Biochemist: The target is the bacillithiol system redox-active protein YtxJ from Bacteroidota, or possibly one domain of it: MNWRSLNSEGDLNDIIEDSHQHPQAILKHSTRCGISAMVKKRLELQWEAKNPKISIYILDLLANRELSNTIAQKFDIQHESPQLILLQNGVSTYHASHIGISSSAVAKHIQS

The starting minibinder is: DPNETPIQREVREELEGVLADLNAGATVLMKRVKEIEADGSLSDEEKKRRIAAVMQVLLAMGVIYSRIMRELRRMAQ

Computed backbone of the complex, before any changes:
Amino acid sequence: MNWRSLNSEGDLNDIIEDSHQHPQAILKHSTRCGISAMVKKRLELQWEAKNPKISIYILDLLANRELSNTIAQKFDIQHESPQLILLQNGVSTYHASHIGISSSAVAKHIQS
Amino acid sequence: DPNETPIQREVREELEGVLADLNAGATVLMKRVKEIEADGSLSDEEKKRRIAAVMQVLLAMGVIYSRIMRELRRMAQ
């Protein structure tokens, strides 16, 4: 599994543009939170089997508070931690938080 | 928050402490997962079984965490 970093609005703009070619996922993650670490591991265990064609990015919440707020405002999704946001064709089509985050749940929300 | 009574504040603070303790416990268990992954004496299948066992406990902690977060959100209405 290949985590990519989301560190700037430029990165976000590229992700949104790329979502027109294939689905993009963003995980808001806190490196100081054991529950967030567990959720990240849960995704990793099944991601390649469930979502092999989806690019996934990690946003470090400790380093990127303003970017996290920008995402919440842009997609009208109340911030939570951890939180997964799925982008397709330039829009958010699914989001989940905490224990609701799983590779299987993401797979169910892929549009053909 | 401006309408919070002293008793409501006491309960909120206790629940926030429980969330902090759950996160600390999850951190300890995630360290155990990393130790299992790095253990050269274990086969891949042994690693998978041991990690699955620890992850079951972590998932149960995540369910409890989510219920407390929901209660805190309800109290903030």
């Amino acid at each position: 599994m290949n985590w990519r970093s989301l560190n700037s609005e430029g990165d976000l703009n590229d992700i949104i543009e790329d979502s027109h070619q294939h689905p993009q996922a963003i995980l808001k993650h806190s490196t100081r939170c054991g529950i967030s670490a567990m959720v990240k591991k849960r995704l990793e265990l099944q991601w390649e089997a469930k979502n092999p064609k989806i690019s996934i990015y990690i946003l470090d919440l400790l380093a990127n508070r303003e970017l996290s707020n920008t995402i919440a405002q842009k997609f009208d999704i109340q911030h939570e931690s951890p939180q997964l946001i799925l982008l397709q064709n330039g829009v958010s089509t699914y989001h989940a938080s905490h224990i609701g985050i799983s590779s299987s749940a993401v797979a169910k929300h892929i549009q053909s | 928050d401006p309408n919070e009574t002293p008793i409501q504040r006491e309960v909120r603070e206790e629940l926030e402490g429980v969330l902090a303790d759950l996160n600390a416990g999850a951190t300890v268990l995630m360290k155990r997962v990393k130790e299992i992954e790095a253990d050269g004496s274990l086969s891949d299948e042994e690693k998978k079984r041991r990690i699955a066992a620890v992850m079951q406990v972590l998932l149960a902690m995540g369910v409890i965490y989510s219920r407390i977060m929901r209660e805190l959100r309800r109290m903030a209405q």

Structural biologist: The structures and all effects on binding come from a prediction model, so they are presumably sensible guesses, but none is a measurement.

Biochemist: The first mutant is M30L/M55K. On the binder's first helix, M30 packs against target A37, M38 and K41, and on the second, M55 lies against target K41 and R42. What happens?

Structural biologist: It ranks far worse, and no reliable pose emerges. A lysine at 55 would face two positive target residues, so repulsion is plausible, though the shorter, branched leucine at 30 may also contribute.

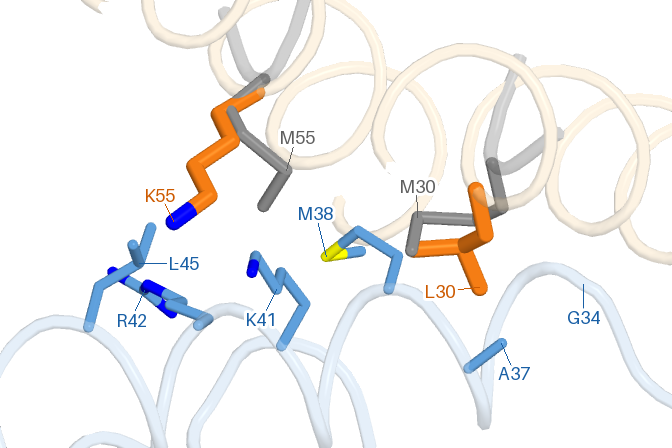
M30L/M55K laid onto the starting pose near target A37, M38, K41 and R42, with old side chains gray, new ones orange and target residues blue. Only one of the repeated predictions is pictured each time, with dashes for its possible hydrogen bonds; only those that persist from model to model count as bonds in the text.

Biochemist: What about N23Q/M30F? Binder N23, also on the first helix, hydrogen-bonds to the backbone of target I35.

Structural biologist: That is predicted to be strongly deleterious. Q23 keeps the bond and packs on target C33 and I35, while F30 touches the same residues as methionine. The contacts don't explain the drop, although a rigid ring may fit less comfortably than a flexible chain.

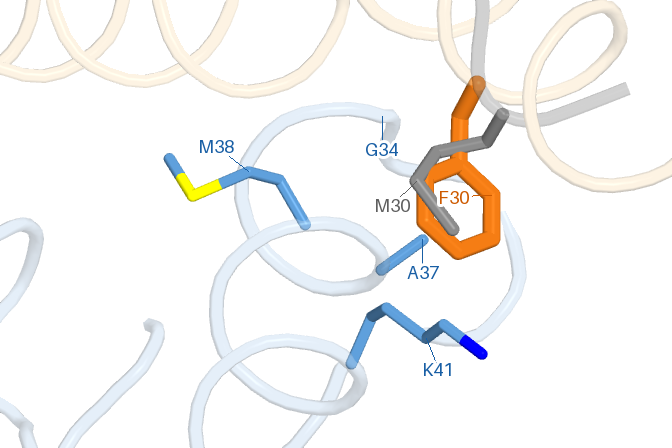
M30F beside target A37, M38 and K41.

Biochemist: Take N23Q/E37Q/L58V/R73K. Binder E37 forms a salt bridge with target K41, L58 rests on target M38, and R73 grazes target E80.

Structural biologist: It underperforms in silico. Q23 adds a bond to the backbone of target G34, V58 still meets target M38, and K73 pairs with target E80. However, uncharged Q37 hardly reaches target K41, and losing that salt bridge may outweigh the gains.

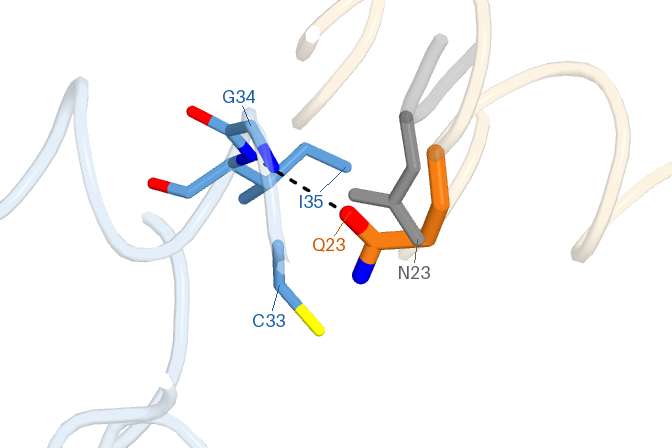
N23Q beside target C33, G34 and I35.

Biochemist: And E37Q/L58K/M61L/V63R? Binder M61 just brushes target I35, and V63 packs against target I99.

Structural biologist: This is expected to hurt badly, and the model cannot place the binder with confidence. Two positive charges replace side chains that cover hydrophobic target residues, which is probably costly, and the acid facing target K41 is gone too.

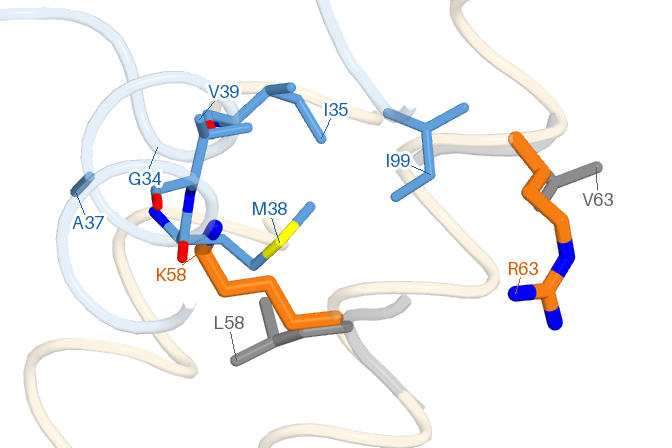
L58K/V63R laid onto the starting pose near target M38 and I99.

Biochemist: How does N23Q/M30F/S66Y/R73Y do? Binder S66 lightly touches target H98 and I99.

Structural biologist: Far worse than the starting design, with no dependable pose. N23Q/M30F already ranks poorly without the tyrosines, so we learn only that they fail to rescue it.

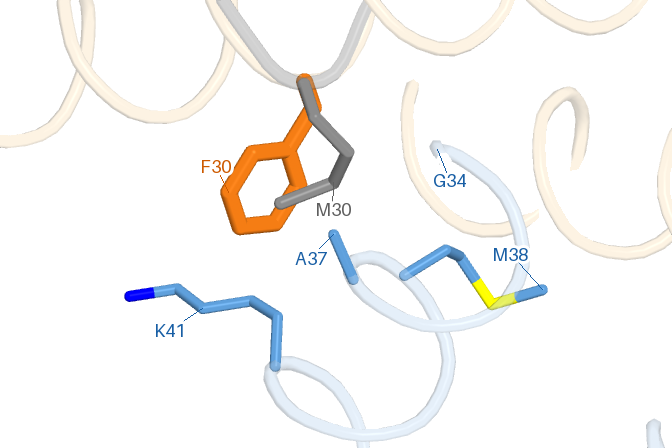
M30F with target G34, A37, M38 and K41.

Biochemist: Next is A26L/M30K/L59S/R73K. Binder A26 sits against target G34 and I35, and L59 against target M38 and R42.

Structural biologist: It is predicted to destabilize the complex severely, and the pose is uncertain. Leucine may crowd the space alanine occupies, K30 would bring a positive charge near target K41, and serine gives up hydrophobic surface. Any of these could be responsible.

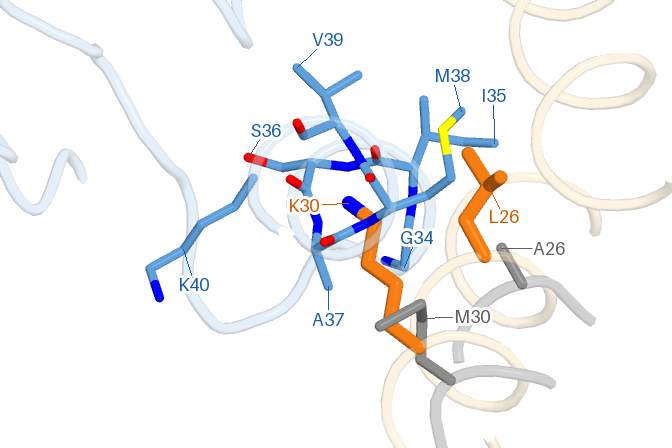
M30K/A26L laid onto the starting pose near target G34, I35, A37 and M38.

Biochemist: What of Y65H/R73G? Binder Y65 packs on target I35, and R73 has only its marginal contact with target E80.

Structural biologist: The pair is predicted to be neutral, so the starting sequence remains the working design. H65 still covers target I35, and G73 makes no lasting contact. A smaller ring seems adequate at 65, and R73 apparently contributes little here.

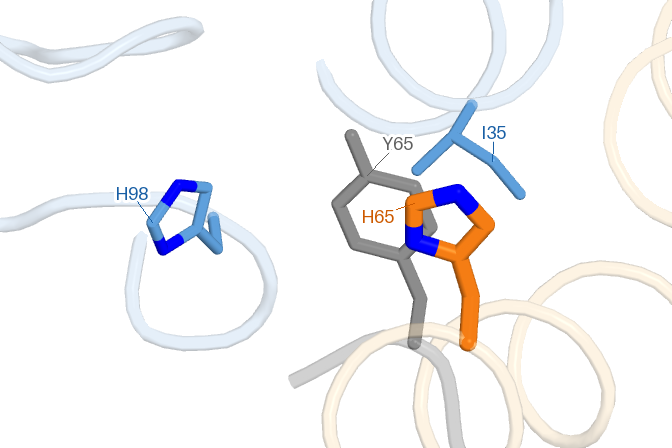
Y65H beside target I35 and H98.

Biochemist: Consider L58A/L59I. Both of these binder leucines touch target M38, and L59 also meets target R42.

Structural biologist: This one outperforms in silico and becomes the working design. A58 still packs on target M38, while I59 now lies against target R42 and I99. Less bulk around that methionine may let the helix settle better, but the two mutations can't be credited separately.

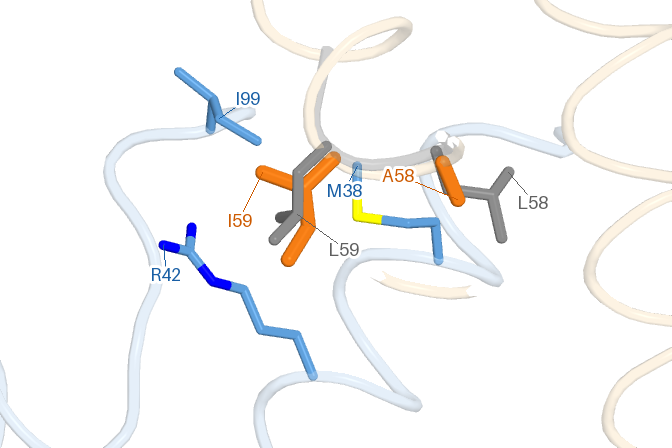
L59I/L58A with target M38, R42 and I99.

Biochemist: On that background, what does D44E/M69R do? Neither binder residue has a steady contact with the target.

Structural biologist: It ranks about the same and isn't kept. E44 stays clear of the target. R69 forms a salt bridge with target E80 and both hydrogen-bonds and packs with target H98, but I59 loses target I99. Gain and loss may cancel.

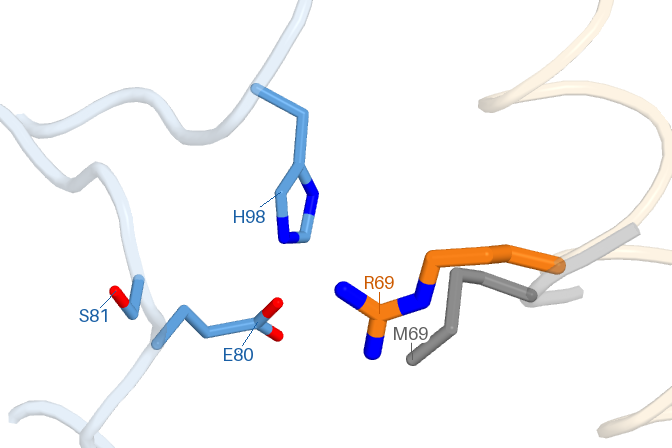
M69R near target E80, S81 and H98.

Biochemist: Now N23Q/I51L/I59E/G62M. In the working design, N23 bonds to the backbone of target G34 and I35, I51 packs on target L45, and I59 on target R42 and I99. G62 only skims target I35, M38 and I99.

Structural biologist: The combination is predicted to be highly deleterious. Q23 keeps its bonds, E59 pairs with target R42, and M62 packs on target M38, V39 and I99. Yet L51 loses target L45, and binder M55 loses target M38. I suspect that a charge at 59 or bulk at 62 disturbs the hydrophobic fit despite the new contacts.

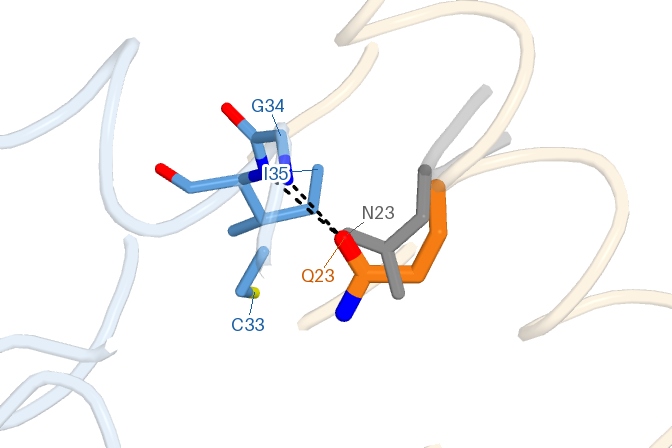
N23Q next to target C33, G34 and I35.

Biochemist: And V33A/A58V/I59L/Y65R? Binder V33 packs on target K41, A58 on target M38, and Y65 on target I35, while position 59 returns to leucine.

Structural biologist: It ranks much worse, with no convincing pose. The mutant largely undoes the earlier gain at 58 and 59, trims a contact at 33, and swaps a ring for a charge beside hydrophobic target I35. Those possible costs can't be separated.

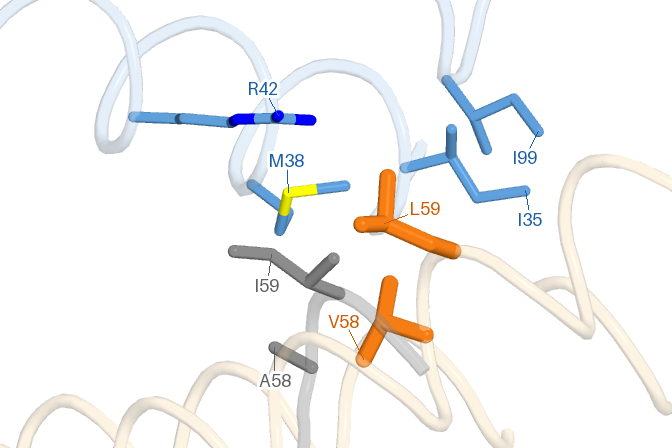
I59L/A58V laid onto the working design's pose near target M38, R42 and I99.

Biochemist: What about I51V/M61L/M69R/E71R? Binder I51 contacts target L45, M61 grazes target I35, and M69 and E71 have no steady partner.

Structural biologist: These are predicted to be beneficial, and all four enter the working design. R69 packs on target H98, V51 and L61 only brush target K41 and I35 respectively, and R71 has no lasting contact. M69R gave no gain alongside D44E, so I wouldn't credit it alone, and the contacts leave the improvement largely unexplained.

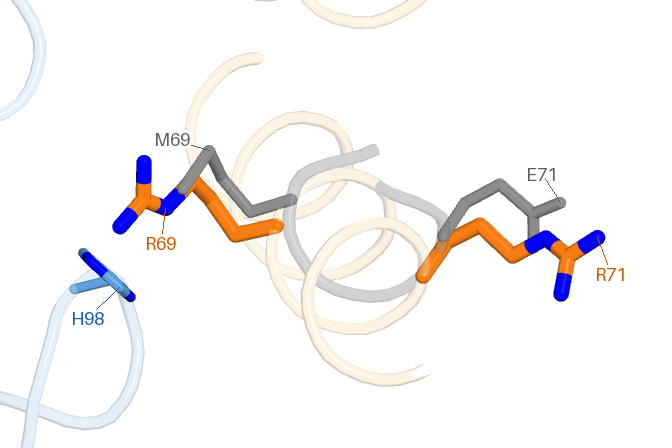
M69R/E71R with target H98.

Biochemist: Then take V51I/I59D/L61M/G62E. That restores two lightly touching residues, and puts acids in place of binder I59, on target R42 and I99, and G62, close to target I35, M38 and I99.

Structural biologist: It underperforms by a wide margin. Both acids form salt bridges with target R42, and E62 also packs on target H98 and I99 and bonds to the latter's backbone. I51 and M61 make no steady contact. Stripping water from two acids at a largely hydrophobic patch may cost more than the bridges return.

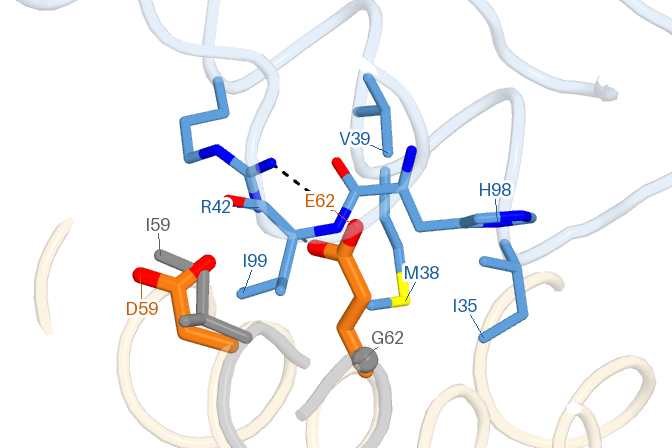
G62E/I59D among target M38, R42, H98 and I99.

Biochemist: How about T27S/V33I? In the working design, T27 and V33 make only glancing contact with target G34 and K41, respectively.

Structural biologist: The ranking is essentially unchanged, and neither is adopted. S27 hydrogen-bonds to the backbone of target G34, and I33 still just grazes target K41. Both positions seem to tolerate these conservative swaps.

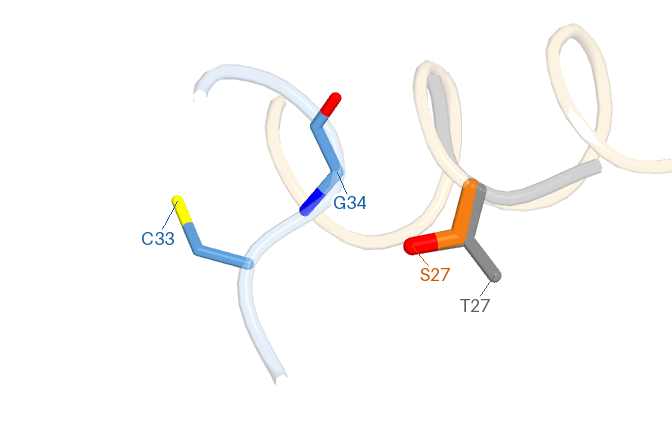
T27S beside target C33 and G34.

Biochemist: Next, T27Q/M55L/R69L/R73N. Binder M55 now spans target M38, K41 and R42, R69 lies on target H98, and R73 has a salt bridge with target E80.

Structural biologist: That is expected to hurt. Q27 bonds to the backbone of target R32 and packs on target G34, and L69 keeps target H98. But L55 retains only target K41, and N73 loses the salt bridge. Shorter reach at 55, lost charge opposite target E80, or both could explain it.

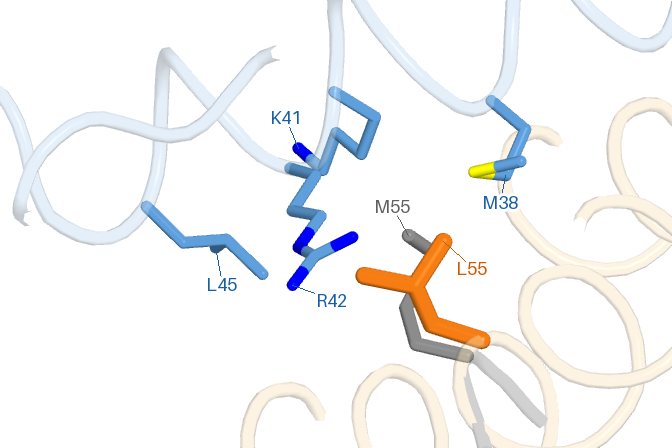
M55L with target M38, K41, R42 and L45.

Biochemist: What does A26Y/M55Y/A58Y/G62M do? Binder A26 sits on target G34 and I35, while M55, A58 and G62 all border target M38.

Structural biologist: It is predicted to be strongly destabilizing, and no trustworthy pose remains. Three of the smallest residues become large where the helices approach the target closely, so crowding is the likely reason.

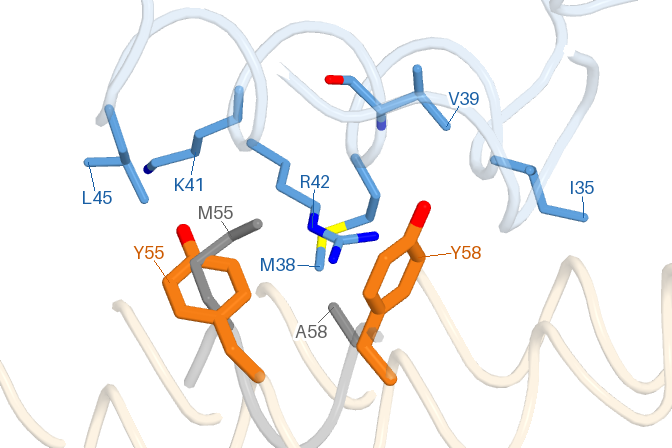
M55Y/A58Y laid onto the working design's pose near target M38, K41 and R42.

Biochemist: And D21E/V33I? Binder D21 has no regular target contact, and V33 skims target K41.

Structural biologist: Neutral in the predictions, so the working design stands. E21 stays away from the target and I33 remains marginal. Binder M30 loses its contact with target K41, apparently at little cost.

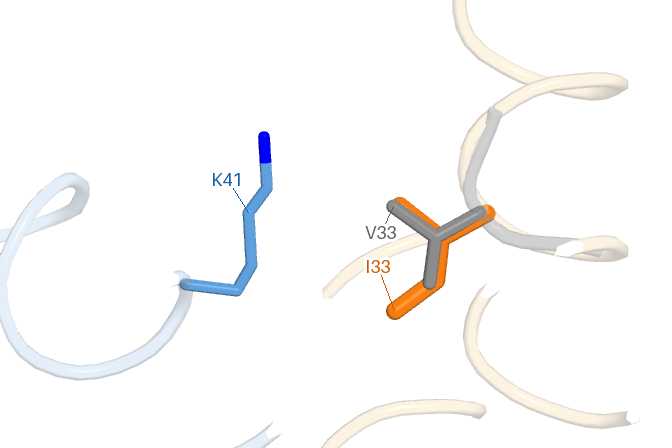
V33I near target K41.

Biochemist: What about D1P/D21E? D1 is at the binder's N-terminus and, like D21, has no steady partner on the target.

Structural biologist: It neither outperforms nor underperforms, and isn't carried forward. Binder N23 picks up a contact with target C33, but both new residues stay off the interface, which probably explains the indifference.

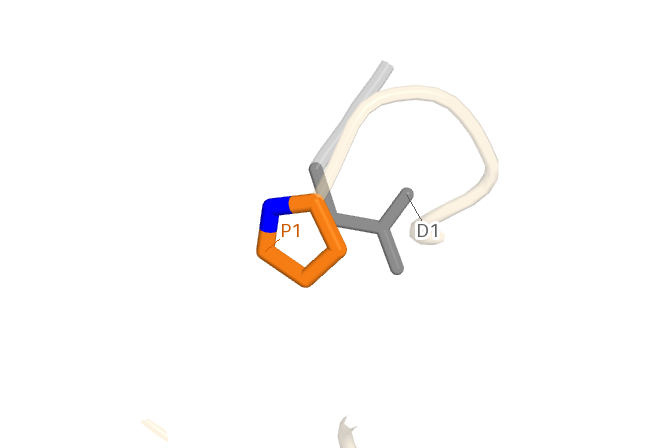
D1P, with no target residue close enough to be drawn.

Biochemist: Take N23S/E37D. Binder N23 bonds to the backbone of target G34 and I35, and E37 pairs with target K41.

Structural biologist: It ranks level with the working design, which stays. S23 keeps the bond to target G34, and D37 keeps the salt bridge. Shorter side chains seem sufficient when the chemistry is preserved.

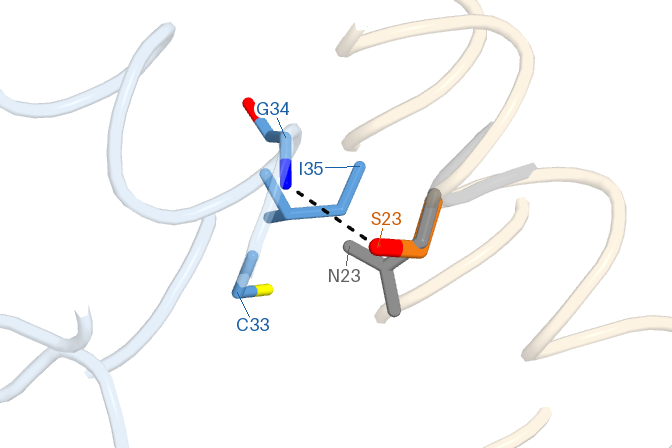
N23S beside target C33, G34 and I35.

Biochemist: Which design comes out best overall?

Structural biologist: The one carrying I51V/L58A/L59I/M61L/M69R/E71R. It ranks far better than the start, and its interface is predicted with confidence: DPNETPIQREVREELEGVLADLNAGATVLMKRVKEIEADGSLSDEEKKRRVAAVMQVAIALGVIYSRIRRRLRRMAQ

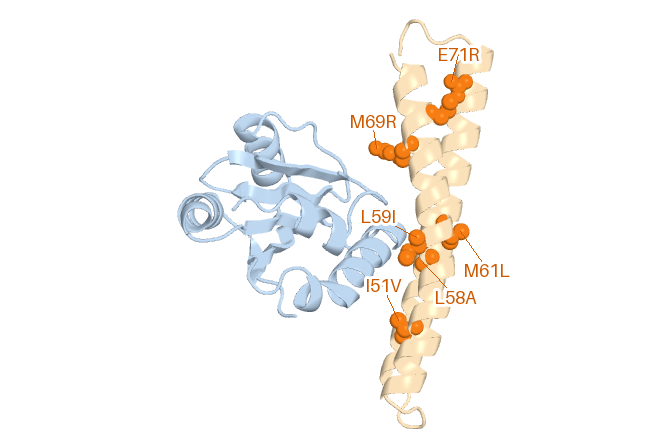
The final complex, with the target pale blue, the binder pale orange and side chains that differ from the start as orange spheres.

Biochemist: So what does this target want from a binder?

Structural biologist: The predictions favor a close hydrophobic fit around target I35, M38 and I99. On the binder, that means methionines at 30 and 55, small residues at 26, 58 and 62, isoleucine at 59, valine at 63, and a ring such as tyrosine or histidine at 65.

Around that core, they favor asparagine or serine at binder 23 to bond with the target backbone near G34, and an acid at binder 37 for target K41. In the best design, arginines at 69 and 73 meet target H98 and E80, though the evidence that they matter is weaker.

Avoid bulk at the binder's small positions, positive charges facing target K41 and R42, and charges in the hydrophobic core, even acids that can reach target R42. Every mutant that replaces binder M30 or M55, or carries N23Q, also ranks worse. Since all these mutations come in groups, the pattern is firmer than the verdict on any single residue.